# Replacements in a nanobody against pyridoxine/pyridoxamine 5'-phosphate oxidase

The target was pyridoxine/pyridoxamine 5'-phosphate oxidase from Burkholderia pseudomallei, an enzyme of vitamin B6 metabolism. The site spanned strands, neighbouring helices and a loop, mixing nonpolar and charged side chains.

Target sequence: MTTLADLRTNYSRASLDAADVNPNPFVQFDVWFKEALDAQLPEPNTMTLATVDESGRPSARIVLIKGADERGFVFFTNYESRKGRELAHNPNAALLFYWIELERQVRVEGRIEKTSEEESDRYFASRPLGSRIGAWASEQSAVIESRALLEAREKEIGARFGENPPRPPHWGGYRLVPSSIEFWQGRPSRLHDRLLYTRDAASASGWKIARLAP

Starting nanobody: EVQLLESGGGEVQPGGSLRLSCAASGFVFDIYAMSWYRQAPGKQREWVSTISSGGSTNYAESVKGRFTISRDNAKNTLYLQMSSLRAEDTAVYYCAKPQFFYLSSSPDDVSYWGQGTLVTVKP

The two are predicted to dock like this:
Amino acid sequence: MTTLADLRTNYSRASLDAADVNPNPFVQFDVWFKEALDAQLPEPNTMTLATVDESGRPSARIVLIKGADERGFVFFTNYESRKGRELAHNPNAALLFYWIELERQVRVEGRIEKTSEEESDRYFASRPLGSRIGAWASEQSAVIESRALLEAREKEIGARFGENPPRPPHWGGYRLVPSSIEFWQGRPSRLHDRLLYTRDAASASGWKIARLAP
Amino acid sequence: EVQLLESGGGEVQPGGSLRLSCAASGFVFDIYAMSWYRQAPGKQREWVSTISSGGSTNYAESVKGRFTISRDNAKNTLYLQMSSLRAEDTAVYYCAKPQFFYLSSSPDDVSYWGQGTLVTVKP
Repeated sequence: MTTLADLRTNYSRASLDAADVNPNPFVQFDVWFKEALDAQLPEPNTMTLATVDESGRPSARIVLIKGADERGFVFFTNYESRKGRELAHNPNAALLFYWIELERQVRVEGRIEKTSEEESDRYFASRPLGSRIGAWASEQSAVIESRALLEAREKEIGARFGENPPRPPHWGGYRLVPSSIEFWQGRPSRLHDRLLYTRDAASASGWKIARLAP
Repeated sequence: EVQLLESGGGEVQPGGSLRLSCAASGFVFDIYAMSWYRQAPGKQREWVSTISSGGSTNYAESVKGRFTISRDNAKNTLYLQMSSLRAEDTAVYYCAKPQFFYLSSSPDDVSYWGQGTLVTVKP
């Protein structure tokens, strides 16, 4: 009987070679994302966002991917958070998808831009009401001191806006425009397969592929 | 290369029916929501319907109850069954691949458009 564990084992032992991947890295990302979904990985849409402050110090946290195409990788967050402030000073960032059960990583480097106000409004409006209210409530505190304070803020916001809260101005979308995307496949031998896509205007896909040493 | 190729348009009398098809290639079709849009002469493209990868559907108010969106993931094909057609349904209909994994109803959220297929409902 082929089990979920057998499926995950098969992917975790697969090789990764330039001849076998899509020349468009966004298509290749979609292939791996589908394989993560088929293997029923928990929350395969989570990623680490790494940012750098004004003095060059890195920080990182989990964000959720909401979209990807040739314009870039999109997530939504609080613009006034630490990550938002750092991106305002230094738009260089990295994303890391870590699919541990498949021995896979996707590493994206590039520059961050805000999505338009209209894009952010449309996505915000699509969210469940509780999530929309929570975006307002979490904005009002840099440190959450108690559940009771959070619950009081949620009641206040609900009373203020009812069923149709507008998007808070501090909440919105970022798009990372990649300069490079690396696909990393762990191997039992520890000679891991690493394929790096970088921009190449001369290529039909707009990208060139190089194998990196493990 | 992403390609979206619509077919099935044509002329029809009011109250008639048409079925549009969109053959998709160049991407992993079954992880994306897919959409139909339309553009009447002199107007902006407007959203018609979206179907999620899992088959959940949503419709513009102007077409609810008359249009049915569907997909066949094995054939990488998106469909729009149109019935009870009206003169105001006359437009070029576009298959669209959105940028987002979730449902969207804005043309600004579209990554790739098909070439379109003309539907004419005679007055």

All structures and outcomes here came from computation, not measurement. Numbering ran sequentially along each chain, without an antibody scheme.

At the start, the binder's CDR1 lay against the target helix bearing Asp30, Val31 and Lys34. CDR3 paired with the backbone of target Lys66 and Ala68 and reached Arg122 on another helix. Each variant was made from the parent, the best design so far.

## F27M/Q99N/F100L

Binder Phe27 had no stable contact, Gln99 engaged target Ala68, Asp69 and Arg175, and Phe100 rested on target Val74. The predicted annotation was strongly affinity-enhancing, and this variant became the parent.

Met27 also lacked a stable contact. Asn99 touched target Gly67 and hydrogen-bonded to the Ala68 backbone, while Leu100 met target Phe33 and Ala68. CDR3 may have fitted the strand better, but no single replacement could be credited.

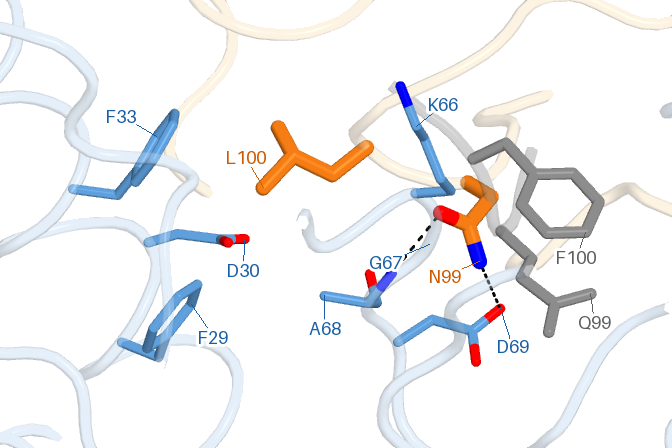
Q99N/F100L, with old side chains gray and new ones orange, near target Phe33, Gly67 and Ala68 in blue. In every panel, a dashed line is a polar contact in that particular model; the text follows the consensus of the predictions, so the two can differ.

## V28I/D109Y

Binder Val28 lay against target Asp30, Val31 and Lys34, and Asp109 formed a salt bridge with target Arg122. The expectation was that V28I/D109Y weakened binding greatly.

Ile28 only grazed target Val27, and Tyr109 met target Gly67 and Tyr123. Losing both helix packing and a charge pair probably outweighed the new contacts.

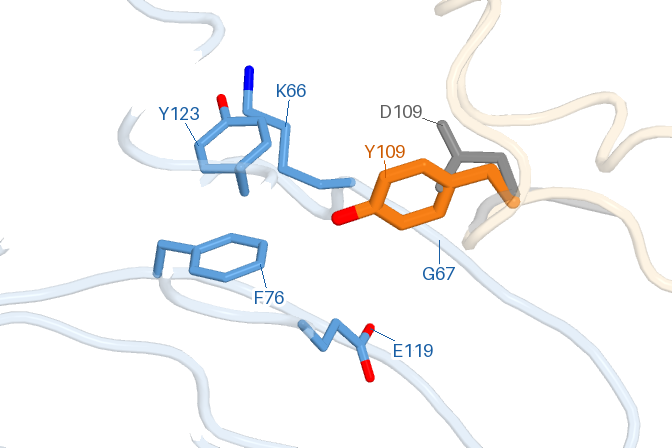
D109Y near target Gly67 and Tyr123, with the old binder laid onto the new pose.

## D30F/Y32T/S104G

Binder Asp30 paired with target Lys34, Tyr32 hydrogen-bonded to target Asp30, and Ser104 brushed target Arg122. The predicted outcome was a large loss of affinity.

No reliable complex emerged. Phenylalanine cannot form a salt bridge and threonine lacks tyrosine's reach, so CDR1 may have lost its polar anchors.

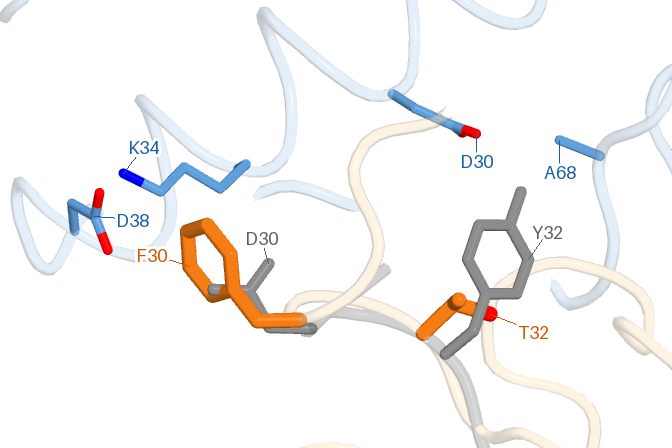
D30F/Y32T with target Asp30, Lys34 and Asp38.

## N99L/S104W/D108Y

Binder Asn99 bonded to the target's Ala68 backbone, while Ser104 skimmed target Arg122 and Asp108 formed a salt bridge with it. With these replacements, the binder's hold was expected to loosen sharply.

Leu99 contacted target Gly67 through Asp69 and Val74, Trp104 found no lasting partner, and Tyr108 leaned on target Arg122. The added packing apparently did not repay the lost polar interactions.

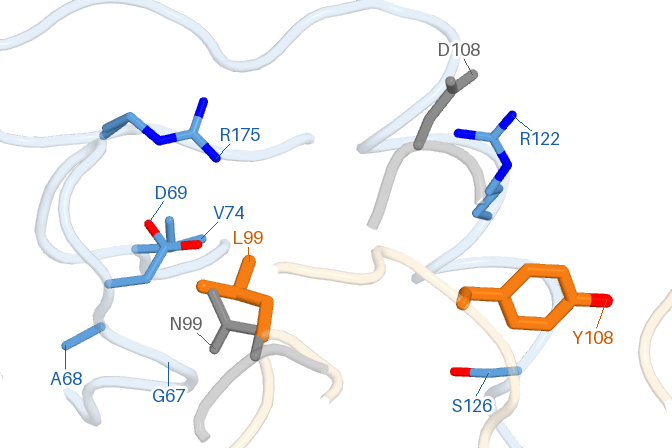
N99L/D108Y with target Ala68, Val74 and Arg122.

## D30S/F101T

Binder Asp30 paired with target Lys34, and Phe101 nestled against target Phe33 and Ile65 through Ala68. The computed annotation was strongly affinity-reducing.

The binder could not be placed with confidence. Serine removed a charge, and threonine was probably too small to cover the ring's patch.

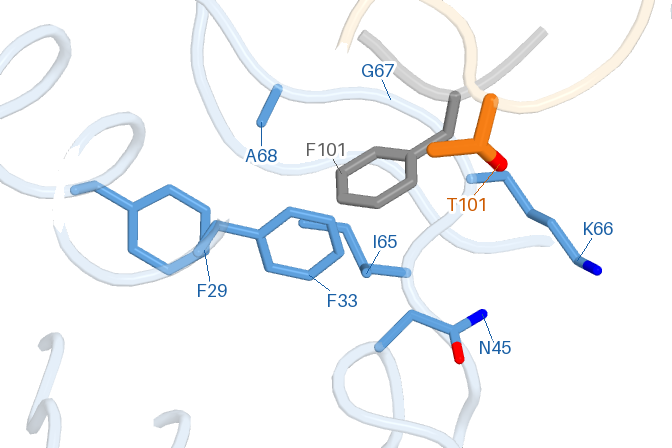
F101T with target Phe33, Ile65 and Lys66.

## N99V/S106Q/V110Y

Binder Asn99 touched target Gly67 and Ala68, Ser106 met target Arg122, and Val110 grazed target Arg71. The prediction was that N99V/S106Q/V110Y weakened binding severely.

Its placement was uncertain. Valine could not reproduce asparagine's side-chain hydrogen bond, which was one possible cause.

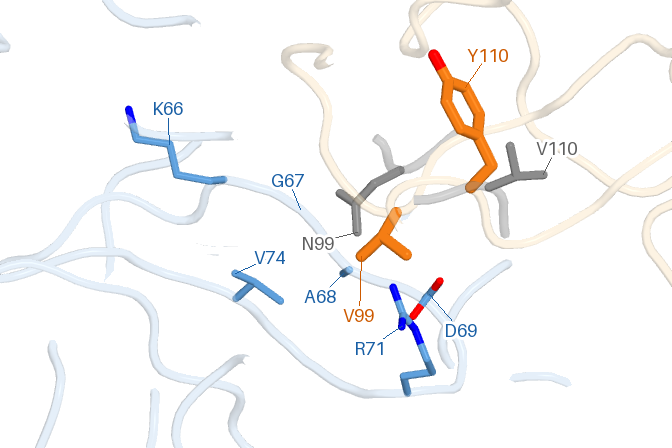
N99V/V110Y with target Gly67, Ala68 and Arg71.

## Y32R/F101W

Binder Tyr32 hydrogen-bonded to target Asp30, and Phe101 covered the patch around target Phe33 and Ile65. The predicted outcome was a loss of affinity.

Arg32 formed a salt bridge with target Asp30 and bonded to the Ala68 backbone. Trp101 kept most of the patch and added target Phe29, but binder Leu100 left target Phe33. The larger ring may have crowded its neighbour, though the contacts gave no clear explanation.

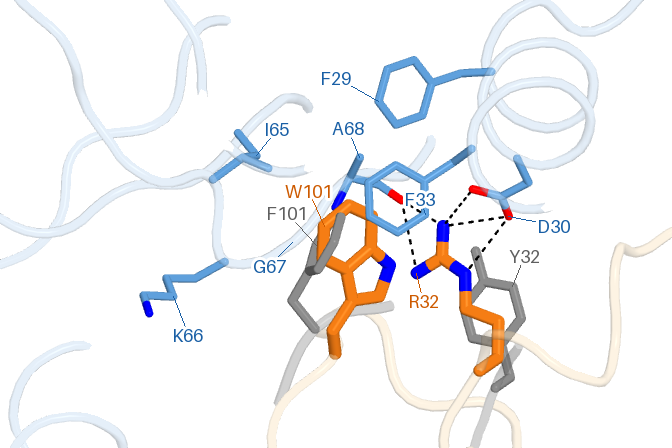
Y32R/F101W with target Phe29, Asp30 and Phe33.

## D30R/F101Y/Y102L

Binder Asp30 paired with target Lys34, Phe101 sat against target Phe33 and the strand, and Tyr102 touched target Tyr123. With all three replaced, the modelled hold loosened greatly.

No dependable arrangement was found. Arginine may have repelled target Lys34, and the added hydroxyl may have suited the nonpolar patch poorly.

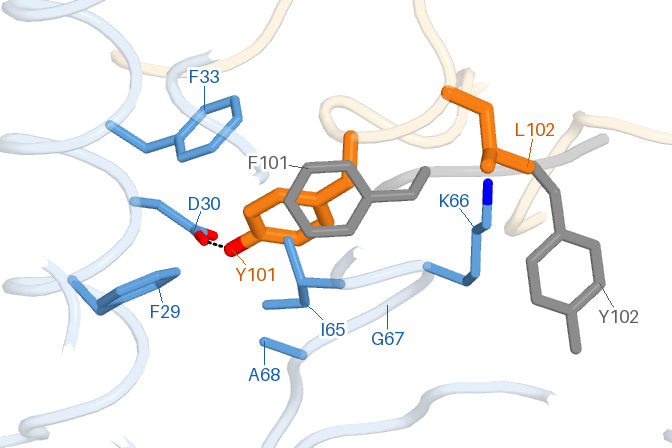
F101Y/Y102L with target Phe33, Ile65 and Lys66.

## D109Y/S111D

Binder Asp109 paired with target Arg122, and Ser111 hydrogen-bonded to target Asp69. The predicted annotation was strongly affinity-reducing.

The complex was poorly defined. Removing a salt bridge while putting an acid beside target Asp69 plausibly spoiled the charge match.

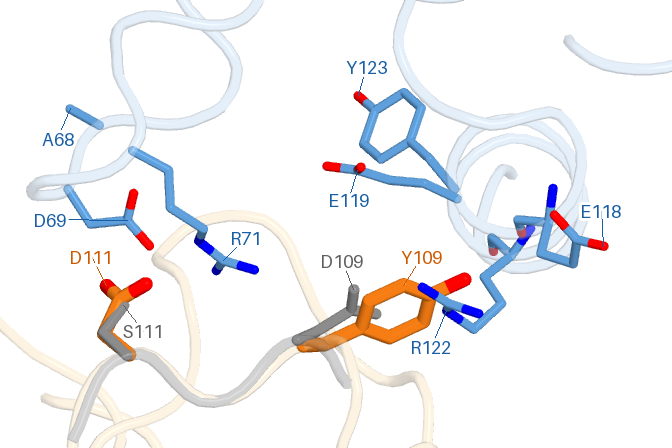
D109Y/S111D near target Asp69 and Arg122, with the variant laid onto the earlier design's pose.

## Y32E/F101E/D108L

Binder Tyr32 bonded to target Asp30, Phe101 covered target Phe33 and Ile65, and Asp108 paired with target Arg122. The expectation was that this variant bound far more weakly.

It had no trustworthy placement. One glutamate would have faced a like charge and the other a nonpolar surface, both likely penalties.

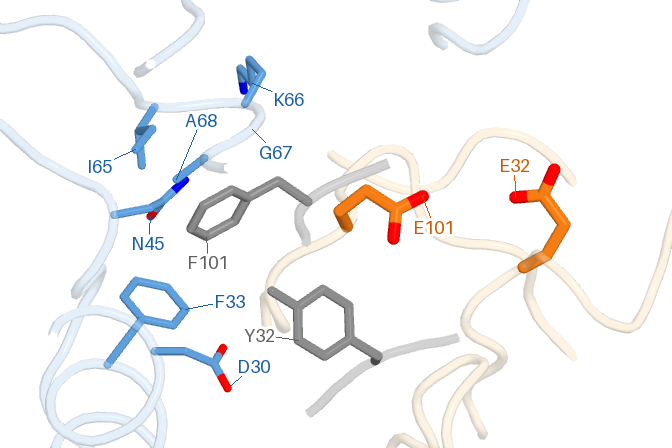
Y32E/F101E with target Asp30, Phe33 and Ile65.

## N99Q/S106Y

Binder Asn99 contacted target Gly67 and Ala68, and Ser106 rested on target Arg122. The predicted outcome was a gain of affinity, and this variant became the parent.

The restored Gln99 lay against target Asp69 and Arg71 and hydrogen-bonded to Glu119, while Tyr106 stayed on target Arg122. Glutamine's longer reach, or a ring's broad face against arginine, may have helped, but their effects were not separated.

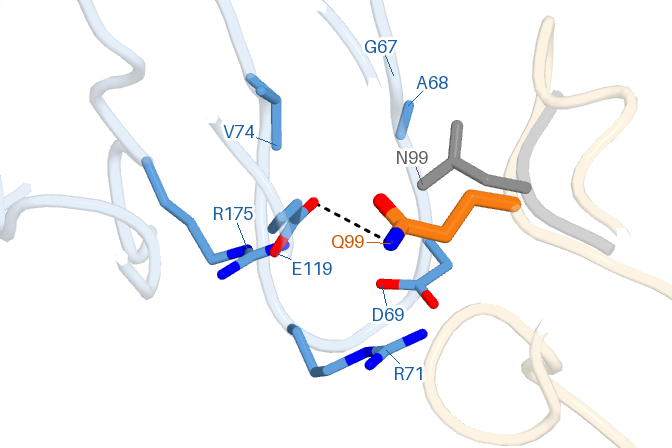
N99Q with target Asp69, Arg71 and Glu119.

## D108W/S111Y

In the new parent, binder Asp108 made a backbone hydrogen bond to target Arg71, and Ser111 bonded to target Asp69. With D108W/S111Y present, the hold was predicted to loosen sharply.

No convincing complex formed. Two bulky rings may not have fitted where CDR3 ran close to the target.

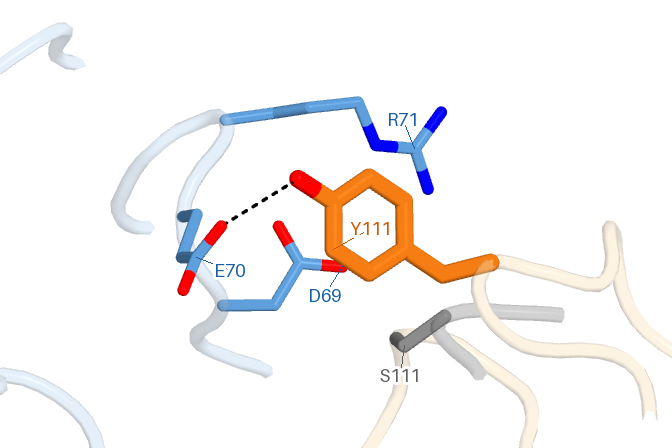
S111Y with target Asp69, Glu70 and Arg71.

## F101L/Y106W/Y112W

Binder Phe101 touched target Phe33, Ile65 and Lys66, Tyr106 lay on target Arg122, and Tyr112 hydrogen-bonded to target Glu70. The computed annotation was strongly affinity-reducing.

Leu101 retained only target Phe33, Trp106 shifted to target Ser126, and Trp112 scarcely reached target Glu70. Even these conservative replacements seemed to disturb the fit.

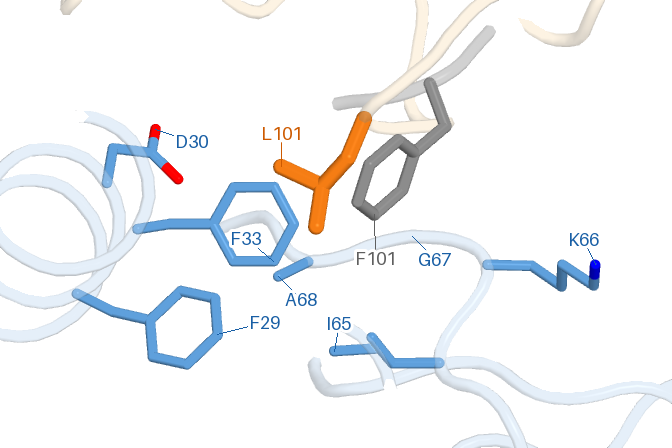
F101L with target Phe33, Ile65 and Lys66.

## Y32S/D108E/S111Y

Binder Tyr32, Asp108 and Ser111 hydrogen-bonded to target Asp30, Arg71 and Asp69, respectively. The prediction was that these replacements weakened binding greatly.

The binder's position was unresolved. Ser32 was probably too short for the old bond, and Tyr111 perhaps too large.

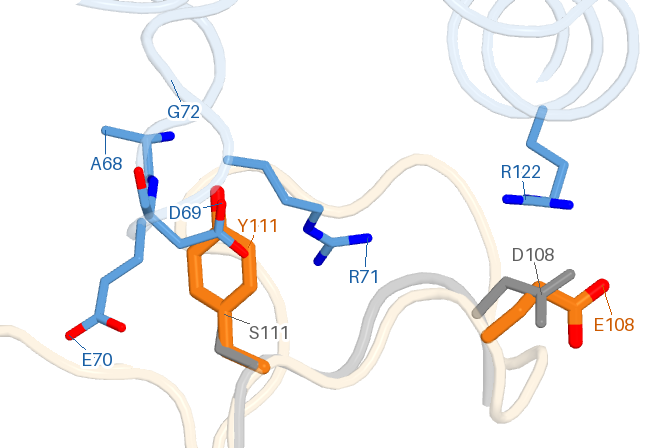
D108E/S111Y near target Asp69 and Arg71, with the variant laid onto the earlier design's pose.

## M27F/Y106D

Binder Met27 had no lasting contact, and Tyr106 rested on target Arg122. The predicted outcome was a large loss of affinity.

Phe27 likewise had no partner, while Asp106 kept the contact with target Arg122 and added a salt bridge. These contacts did not explain the loss. The missing ring or an indirect effect on CDR1 could have mattered.

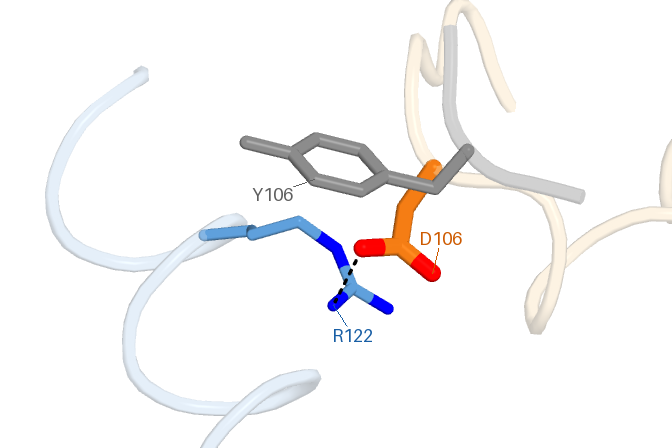
Y106D with target Arg122.

## V28L/Y106N/D108Y

Binder Val28 met target Asp30, Val31 and Lys34, Tyr106 met target Arg122, and Asp108 made its backbone bond to target Arg71. With these replacements, the hold was expected to loosen.

All those contacts persisted, and Asn106 added a hydrogen bond to target Arg122, so the cause remained unclear.

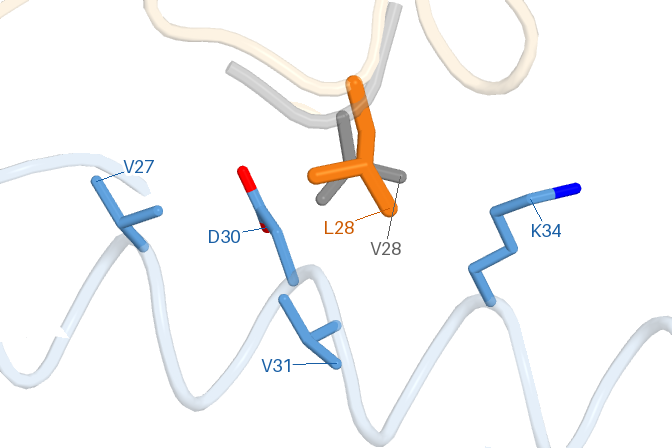
V28L with target Asp30, Val31 and Lys34.

## L100T/Y102F

Binder Leu100 lay on target Ala68 and paired with its backbone, while Tyr102 touched target Gly67 and hydrogen-bonded to Glu119. The predicted annotation was strongly affinity-reducing.

Thr100 moved to target Lys66 and Phe102 to target Phe33. Binder Gln99 lost target Glu119, and binder Tyr106 lost target Arg122. Without the leucine and the tyrosine hydroxyl, CDR3 apparently settled less favourably.

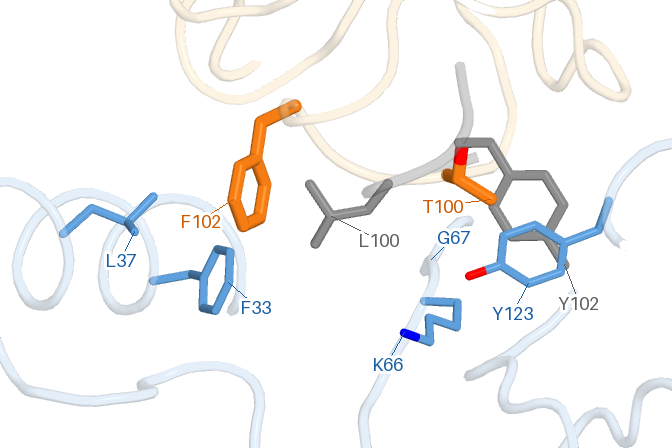
L100T/Y102F near target Phe33 and Lys66, with the old binder laid onto the new pose.

## M27F/Q99V/Y106S

Binder Met27 lacked a stable partner, Gln99 engaged target Asp69, Arg71 and Glu119, and Tyr106 lay on target Arg122. The expectation was that M27F/Q99V/Y106S weakened binding severely.

No reliable placement emerged. Losing the amide's hydrogen bond and the ring's packing may both have contributed.

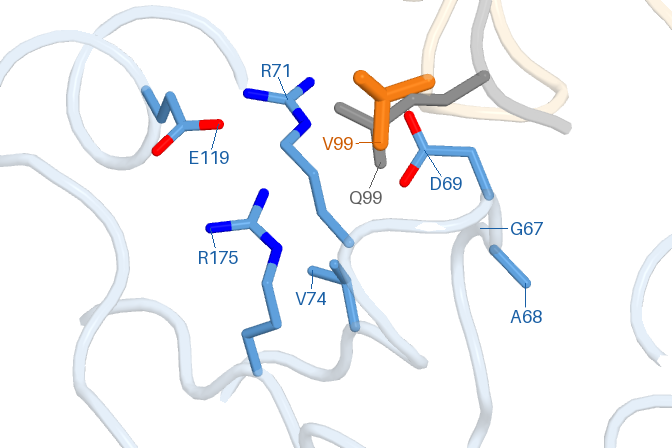
Q99V with target Asp69, Arg71 and Glu119.

## The resulting design: F27M/F100L/S106Y

The best design was the N99Q/S106Y variant, which differed from the start by F27M/F100L/S106Y. It was predicted to bind far better than the start, with moderate confidence in its modelled interface.

Final sequence: EVQLLESGGGEVQPGGSLRLSCAASGMVFDIYAMSWYRQAPGKQREWVSTISSGGSTNYAESVKGRFTISRDNAKNTLYLQMSSLRAEDTAVYYCAKPQLFYLSSYPDDVSYWGQGTLVTVKP

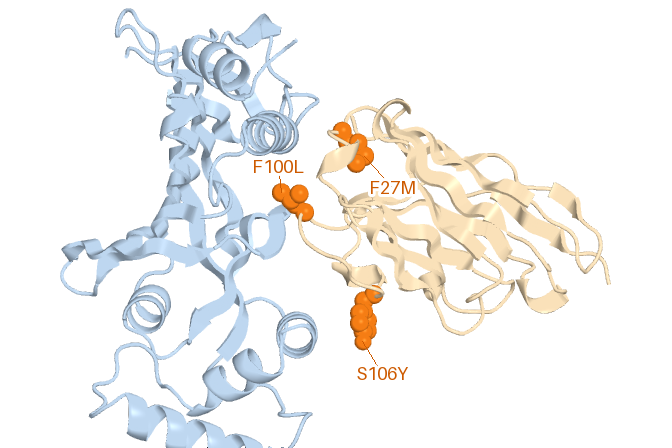
The whole final complex, with the target pale blue, the binder pale orange and the F27M/F100L/S106Y side chains as orange spheres.

## What the target wanted from a binder

Every variant combined replacements, so preferences at single positions remained inferences. At the centre, the predictions favoured binder Leu100 against target Ala68 and binder Phe101 against target Phe33, Ile65 and Lys66. Every variant replacing Phe101 fared worse, whether the newcomer was smaller, larger or more polar.

Around that centre, they favoured hydrogen bonds to the target's acids: binder Tyr32 to target Asp30, Gln99 and Tyr102 to target Glu119, Ser111 to target Asp69, and Tyr112 to target Glu70. Two basic residues each took an acid and a packing partner, with binder Asp30 and Val28 at target Lys34, and binder Asp109 and Tyr106 at target Arg122. Keeping binder Met27 and Asp108 was also favoured, for less evident reasons.

The predictions disfavoured variants that put acids against target Asp30 or Asp69, removed the salt bridges of binder Asp30 or Asp109, made position 99 nonpolar, or added bulk at 108 or 111. An extra salt bridge or hydrogen bond did not by itself ensure better predicted binding.